Q: How does a nanobody grip a site where acids and lysines crowd around a little exposed hydrocarbon? The target is ribonuclease P protein component 2 from unclassified Thermoplasmata.

Target sequence: MLVIIKEGRRRRYIGFEVKPLKDVCFTKKQIIEEIQKKCPLIFEKDCKEADIYLIKYNDEKGIVRCKHTDKETTIKLLKSINKISNKKVTIETLGTSGTIKSLVRKHIKK

Starting nanobody: QVQLVESGGGLVQAEGSLRLSCLVSGDIDNRHLIGWYRQAPGKQREFVARIIANTDIKYADSVRGRFTISKDNSKKTLYLQMGSLQPEDTAVYYCRLVYYRTYWGQGTQVTVSS

Structure prediction before any mutation:
């Protein structure tokens, strides 16, 4: 039996850090909204259609899931975010992985 | 919530012109993608033209040079000026806006007779 796996269905996880002003905290909802504003500009699709999801956001760090073929484009999306809730930020990527566990181990924790 | 209402369709002879309008209810951020698609009888809906961020314009190859997309943010209206119309342009034309979600209008019929 031949099993055909579409390459665009494989997932990639991108760790990122929000570099805000010293005492600024953002909610996961605020981060989602900024990502959602970028999906049409970057992907010509809403985030649901583009399969872009914020998996986790805590302590200025987060994880975005995308199709593995969209890794570089998703990094471009994240880096295009220069404000969250009208406050200036810089977003830096921390690394990518095919699993959340590996991403956290290699690039987020420790 | 966002609503899209198309108008300006109708019956026109080949080589004629029409201007379609799409009125958008709700706030439009200039970072939105807004554009036109069409669906002819028995065919899949296909891309016609779109604008991103008021300045990035793209056309389908089949309409480039004949159709012009534009918008007026103060009137919250997207336009499609269609010239040199051919029977193959006969379709229902849909306005599409992409923001947090994708929104579609109900469409306006364009019929080009020989």
């Amino acid at each position: 039996m031949l099993v055909i796996i579409k390459e665009g269905r494989r997932r990639r996880y991108i760790g990122f850090e929000v570099k805000p002003l010293k005492d600024v905290c953002f909610t996961k909802k605020q981060i989602i909204e900024e990502i959602q504003k970028k999906c049409p500009l970057i992907f010509e699709k809403d985030c649901k259609e583009a399969d872009i999801y914020l998996i986790k956001y805590n302590d200025e760090k987060g994880i975005v899931r995308c199709k593995h073929t969209d890794k570089e484009t998703t990094i471009k999306l994240l880096k295009s975010i220069n404000k969250i809730s009208n406050k200036k930020v810089t977003i830096e990527t921390l690394g990518t992985s095919g699993t959340i566990k590996s991403l956290v181990r290699k690039h987020i924790k420790k | 919530q966002v609503q899209l209402v198309e108008s300006g369709g109708g019956l026109v002879q080949a080589e004629g012109s029409l201007r379609l309008s799409c009125l958008v209810s709700g706030d439009i951020d200039n970072r939105h993608l807004i554009g036109w698609y069409r669906q002819a009888p028995g065919k899949q809906r296909e891309f016609v033209a779109r604008i991103i961020a008021n300045t990035d314009i793209k056309y389908a190859d089949s309409v480039r040079g004949r159709f012009t997309i534009s918008k007026d943010n103060s009137k919250k209206t997207l336009y499609l000026q269609m010239g040199s119309l051919q029977p193959e342009d006969t379709a229902v034309y849909y306005c599409r806006l992409v923001y947090y979600r994708t929104y579609w209008g109900q469409g306006t019929q364009v019929t080009v007779s020989s």

A: It has to match a helical stretch carrying target E33, Q36, K37, K38, P40 and L41, then a loop with E44, K45 and D46. Every structure and binding effect here is computed, not measured. Each mutant is built on and compared with the template, the best design so far, and swaps are always in the binder.

Q: R31 in CDR1 sits near the like charge of target K37, and R50 in CDR2 forms a salt bridge with target E44. What do R31M and R50T do?

A: The mutant is a poorer predicted binder. Neither new residue keeps a steady contact, although binder D29, H32 and L33 pick up target K37, L41 and P40, respectively. Losing the bridge probably outweighs relieving the repulsion.

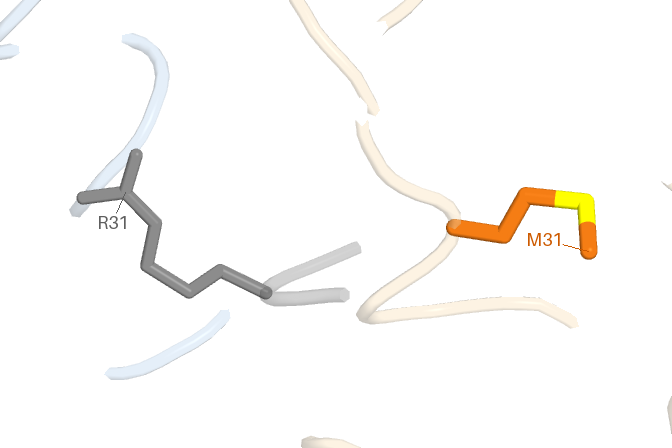
R31M, with the old binder laid onto the new pose; close-ups show old side chains gray, new ones orange and target residues blue, though none is near enough here. Dashes in these pictures mark polar contacts in a single prediction; only those that persist from model to model count as bonds in the text.

Q: I52 in CDR2 rests against target L41 and E44, while T102 in CDR3 hydrogen-bonds to target D46 and E49. What about I52V with T102I?

A: That is a far poorer predicted binder, with no reliable placement on the target. Isoleucine lacks threonine's hydroxyl and valine shortens the reach at 52, so either could be responsible.

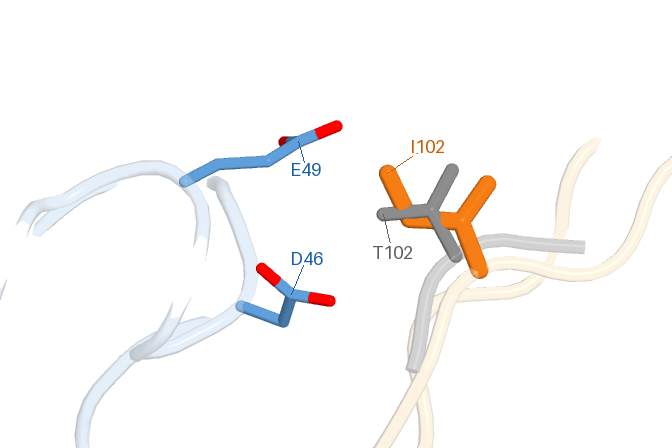
T102I, with target D46 and E49.

Q: And R50Q with Y100F? R50 pairs with target E44, and Y100 in CDR3 lies against target Q36 and K37.

A: This is a better predicted binder and becomes the template. Q50 hydrogen-bonds to E44, which gains a salt bridge from binder K58. F100 keeps the ring's contacts, suggesting the hydroxyl is dispensable, though neither swap can be credited alone.

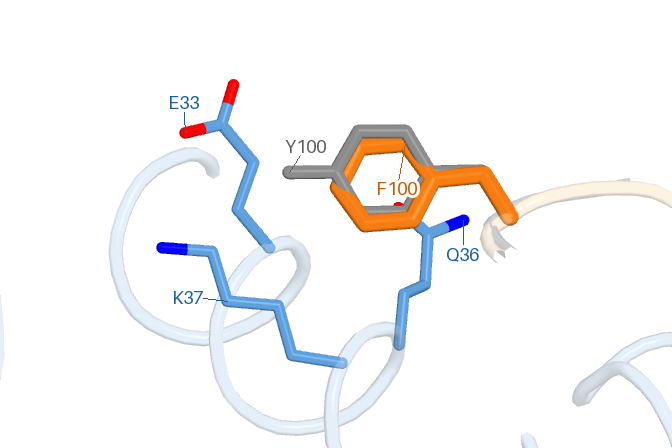
Y100F, with target E33, Q36 and K37.

Q: What of R31E, H32Y and V98L? R31 is near target K37, H32 in CDR1 has no steady partner, and V98 in CDR3 meets target P40, K45 and D46.

A: They make a better predicted binder, and all three carry forward. E31 grazes target K37 and L41, Y32 grazes L41, and L98 sits against P40 and K45. Removing charge repulsion and enlarging the hydrophobic side chain may both help.

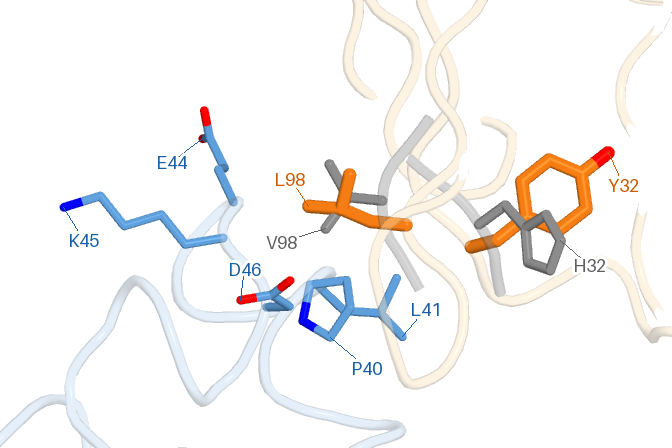
V98L and H32Y, with target P40, L41, E44, K45 and D46.

Q: Y32 only brushes target L41, as Y99 in CDR3 does target K37 and P40. How do Y32F and Y99W fare?

A: Predicted binding is about unchanged, so the template stays. F32 still brushes L41, and W99 brushes K37. Both rings seem too peripheral for these swaps to matter.

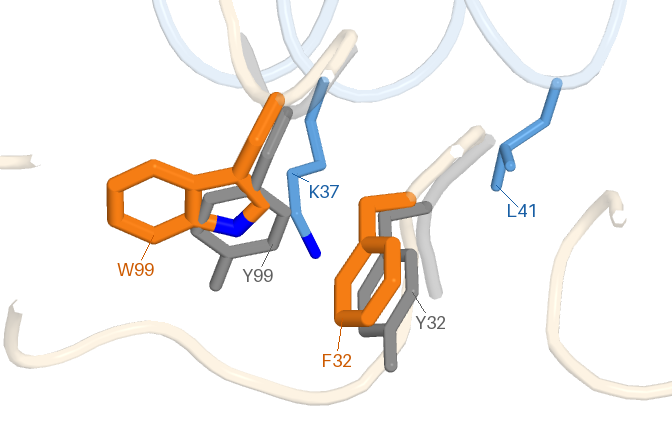
Y99W and Y32F, with target K37 and L41.

Q: F100 covers target E33, Q36 and K37, and its CDR3 neighbour R101 just reaches target D46. What follows from F100H and R101E?

A: A poorer predicted binder. H100 keeps E33 and Q36 but loses K37, and E101 stays marginal to D46. A smaller, more polar ring may cover the helix less well, and the new acid may repel D46.

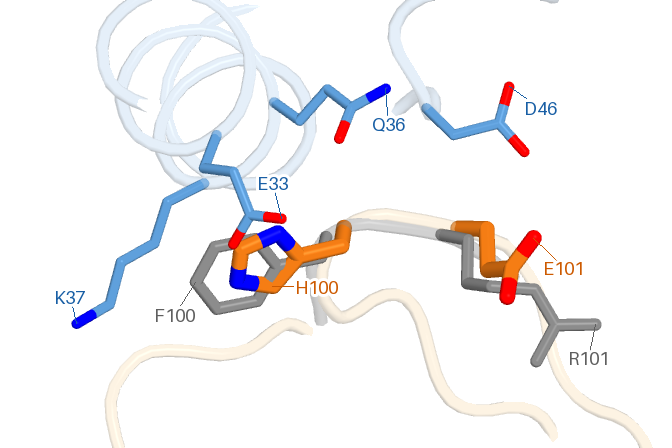
F100H and R101E, with target E33, Q36, K37 and D46.

Q: K58Q alters the CDR2 lysine bridging to target E44, and F100Q the ring on the target helix. What happens?

A: The pair gives a far poorer predicted binder. Q58 hydrogen-bonds to E44, and Q100 bonds to the backbone of target E33 while contacting Q36 and K37. Binder T102 loses its backbone bond to target D46. The new hydrogen bonds apparently cannot replace a charge pair and an aromatic face.

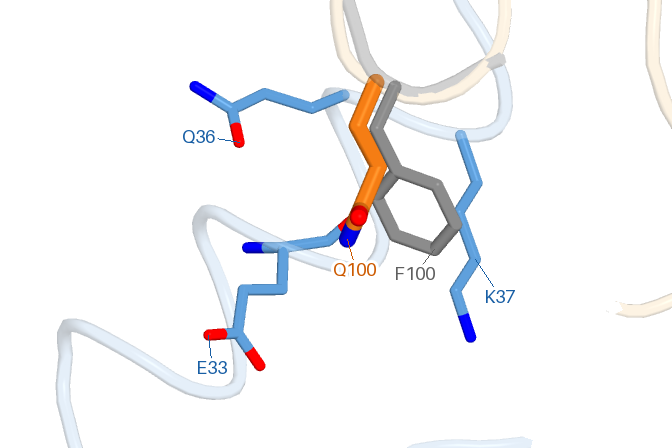
F100Q, with target E33, Q36 and K37.

Q: E31 lightly touches target K37 and L41, and Y32 skims L41. What about E31D with Y32P?

A: This mutant is a far poorer predicted binder and has no dependable pose. Such faint contacts don't explain that, though proline may distort CDR1.

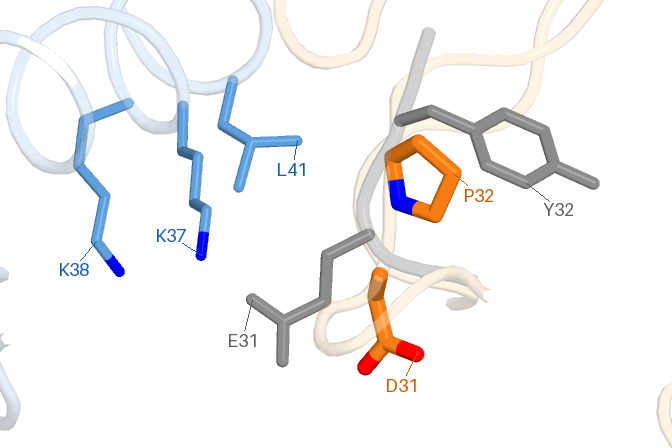
E31D and Y32P, with target K37, K38 and L41.

Q: And E31I, Y99W and F100Y? E31 and Y99 both graze target K37, while F100 lies along the helix.

A: Together they yield a far poorer predicted binder whose placement is uncertain. W99 is tolerated in an earlier mutant and Y100 in the starting design, so suspicion falls on E31I or the combination.

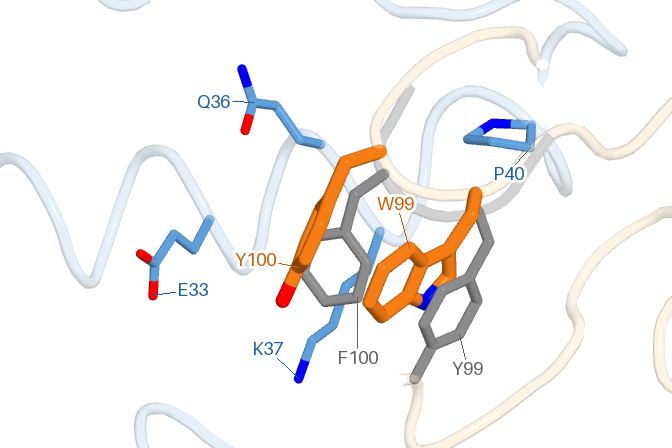
F100Y and Y99W, with target E33, Q36, K37 and P40.

Q: A53 in CDR2 skims target L41, R101 skims target D46, and T102 hydrogen-bonds to D46. What do A53G, R101Y and T102L give?

A: A far poorer predicted binder. G53 still skims L41, Y101 has no steady partner, and L102 hardly reaches D46. Binder R96 also loses its salt bridge to target E49. The lost polar contacts are the likeliest cause.

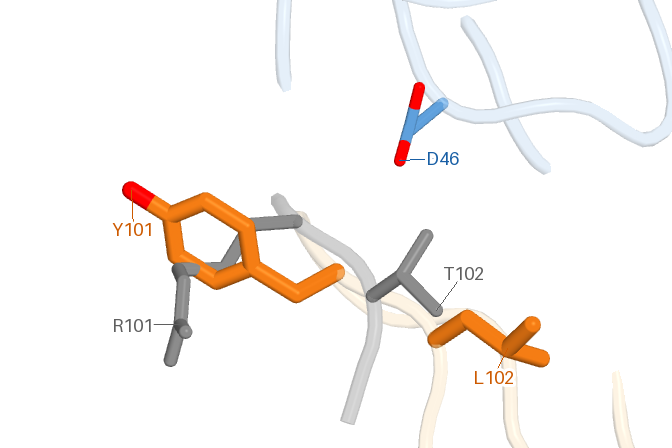
T102L and R101Y, with target D46.

Q: What if K58H replaces the lysine paired with target E44, and F100E the ring over target E33, Q36 and K37?

A: The result is a far poorer predicted binder, and the pose shifts. H58 scarcely meets E44, and E100 scarcely meets Q36 and K37. Binder D29 loses its bridge to K37, and T102 its backbone bond to target D46. An acid near target E33 is plausibly unwelcome.

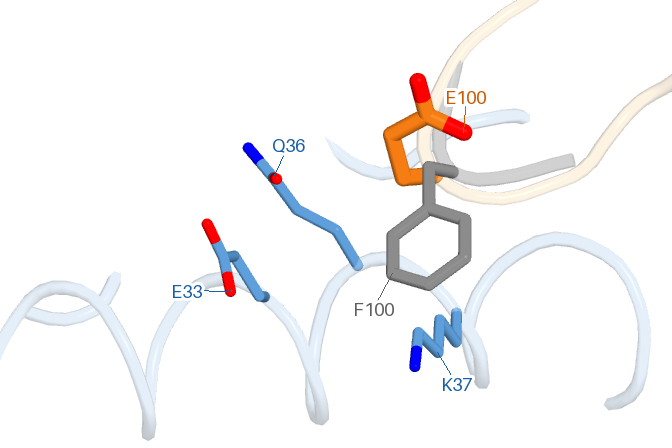
F100E, with target E33, Q36 and K37.

Q: Binder L33 in CDR1 leans on target E44, and Q50 hydrogen-bonds to it. How do L33V and Q50R turn out?

A: They produce a better predicted binder, the new template. R50 restores its salt bridge to E44, V33 settles against target P40, and binder L98 gains contact with E44. Binder K58 gives up its bridge, and I52 leaves target L41. The smaller valine may make room around E44 for arginine.

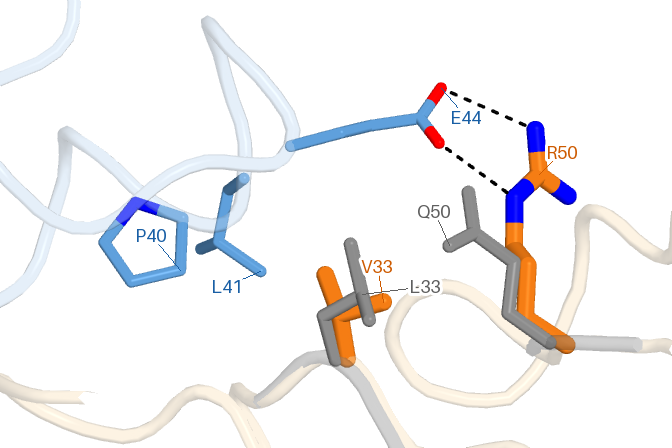
L33V and Q50R, with target P40, L41 and E44.

Q: D29 in CDR1 bridges to target K37, and F100 spans target E33, Q36 and K37. What about D29G and F100L?

A: That mutant is a far poorer predicted binder. G29 has no steady contact, and L100 keeps only Q36 and K37. Both swaps probably loosen the hold on the helix.

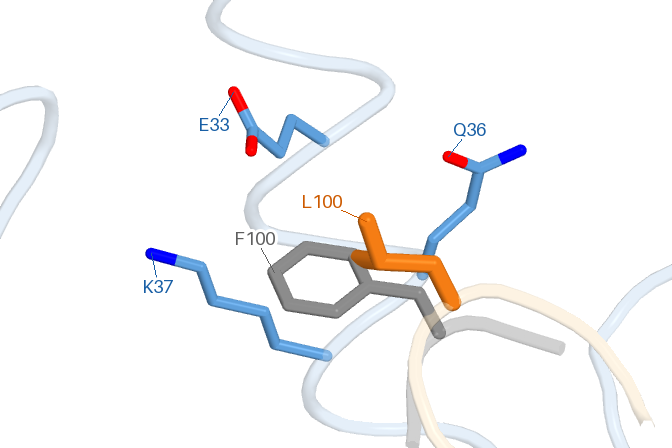
F100L, with target E33, Q36 and K37.

Q: Y32 brushes target L41, R96 in CDR3 brushes target E44, and L98 nestles against target P40, E44 and K45. And with Y32H, R96A and L98V?

A: It becomes a far poorer predicted binder. H32 still brushes L41, A96 has no steady partner, and V98 trades E44 for target D46. Valine's shorter reach may matter, as may losing a positive charge near the target's acids.

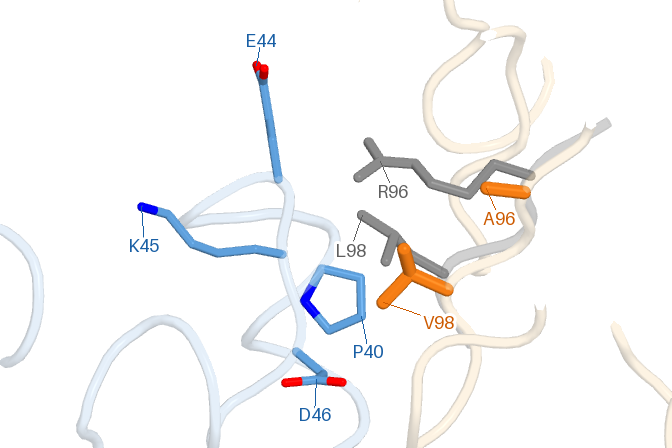
L98V and R96A, with target P40, E44, K45 and D46.

Q: R50 pairs with target E44, and Y99 grazes target K37 and P40. What comes of R50Y and Y99L?

A: A far poorer predicted binder, without a trustworthy pose. Tyrosine is bulky and cannot form the salt bridge, which may explain it, but Y99L could contribute.

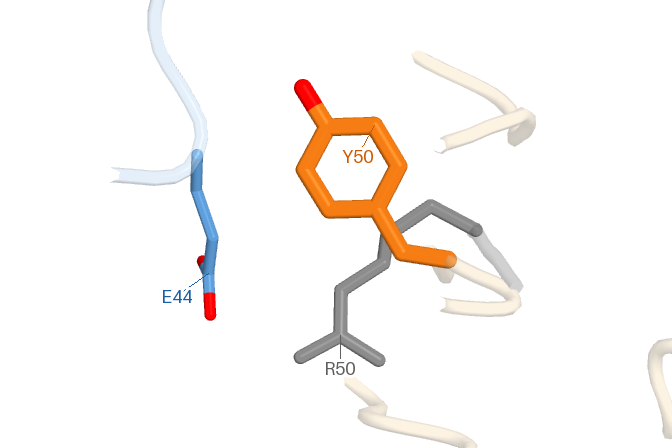
R50Y, with target E44.

Q: E31 now rests on target K37, and L98 on target P40, E44 and K45. What if E31R and L98V restore the starting residues?

A: The reversal makes a far poorer predicted binder. R31 contacts K37 and hydrogen-bonds to its backbone, but binder D29 loses its bridge there. V98 again trades E44 for target D46. Like charges and a shorter side chain seem to outweigh the added contacts.

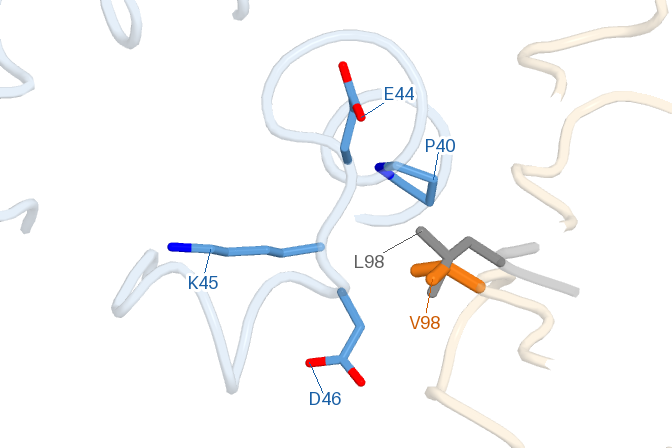
L98V, with target P40, E44, K45 and D46.

Q: How about L98M and F100E, with L98 on that same patch and F100 over target E33, Q36 and K37?

A: This is a far poorer predicted binder. M98 keeps only target P40, and E100 hardly reaches Q36 and K37. Binder D29's bridge and T102's backbone bond vanish, as in the other F100E mutant, which points toward the glutamate.

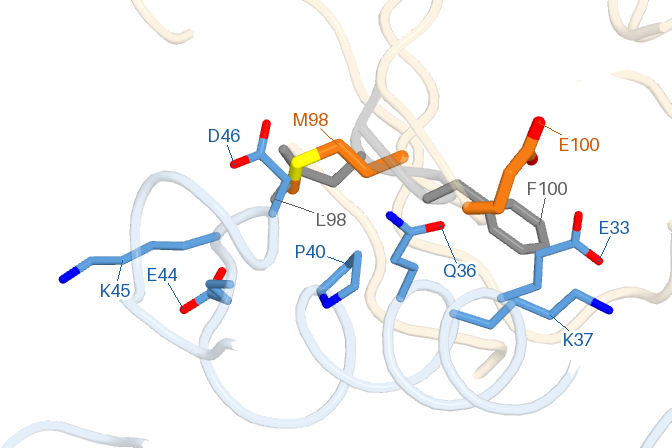
L98M and F100E, with target E33, Q36, K37, P40, E44, K45 and D46.

Q: And L98M and F100M at those sites, plus R101T where the arginine skims target D46?

A: They too give a far poorer predicted binder. All three new residues keep their predecessors' partners, so those contacts don't explain it, although binder D29 loses its bridge to target K37. Flexible methionines may fit less snugly than leucine and phenylalanine.

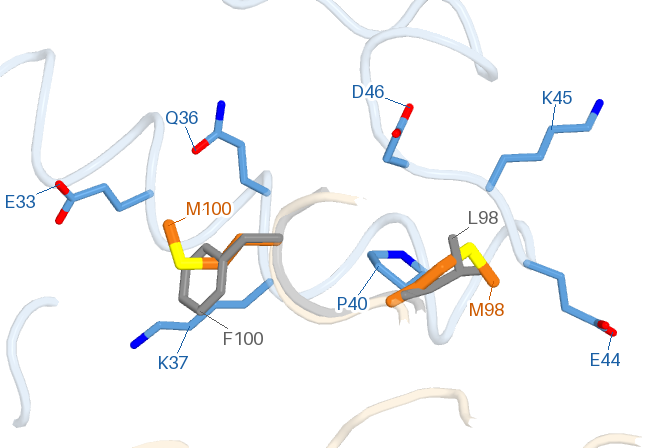
F100M and L98M, with target E33, Q36, K37, P40, E44, K45 and D46.

Q: I52 lies against target E44, R101 skims target D46, and T102 hydrogen-bonds to D46. What do I52Y, R101Q and T102K do?

A: The mutant is a far poorer predicted binder. Y52 moves onto target L41, Q101 still skims D46, and K102 bridges to target E49 instead of bonding to D46. Binder V33 loses target P40, and L98 loses target K45. The larger side chains may pry the interface apart.

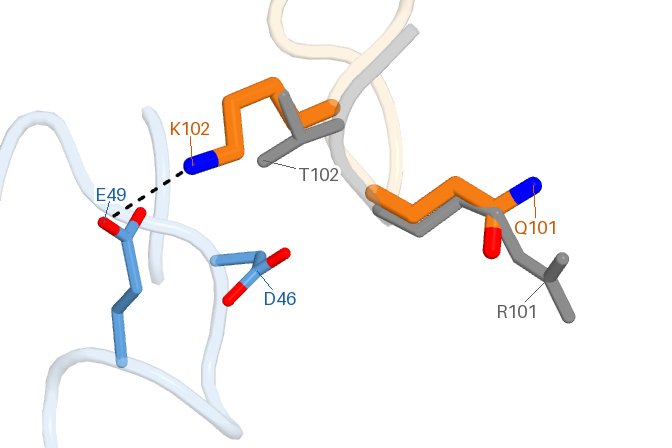
T102K and R101Q, with target D46 and E49.

Q: Which design comes out best overall?

A: The template carrying R31E, H32Y, L33V, V98L and Y100F, with arginine back at 50. It is a far better predicted binder than the start, and its modelled interface is confident.

Final sequence: QVQLVESGGGLVQAEGSLRLSCLVSGDIDNEYVIGWYRQAPGKQREFVARIIANTDIKYADSVRGRFTISKDNSKKTLYLQMGSLQPEDTAVYYCRLLYFRTYWGQGTQVTVSS

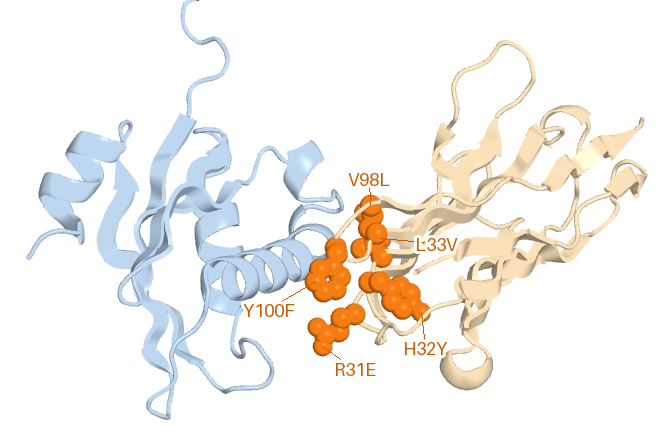
The whole final complex, target pale blue and binder pale orange, with side chains that differ from the start as orange spheres.

Q: So what does this target want from a binder?

A: The predictions favor a hydrophobic centre: phenylalanine at 100 across target E33, Q36 and K37, leucine at 98 against target P40, E44 and K45, and valine at binder position 33 on P40. Around it they favor acidic D29 and E31 by target K37, R50 bridging to target E44 with I52 alongside, and T102 hydrogen-bonding to target D46.

They disfavor a positive charge at 31, proline at 32, polar or flexible replacements at 100, valine or methionine at 98, and losing the hydroxyl at 102. Because the swaps come in groups, each single-position preference remains an inference.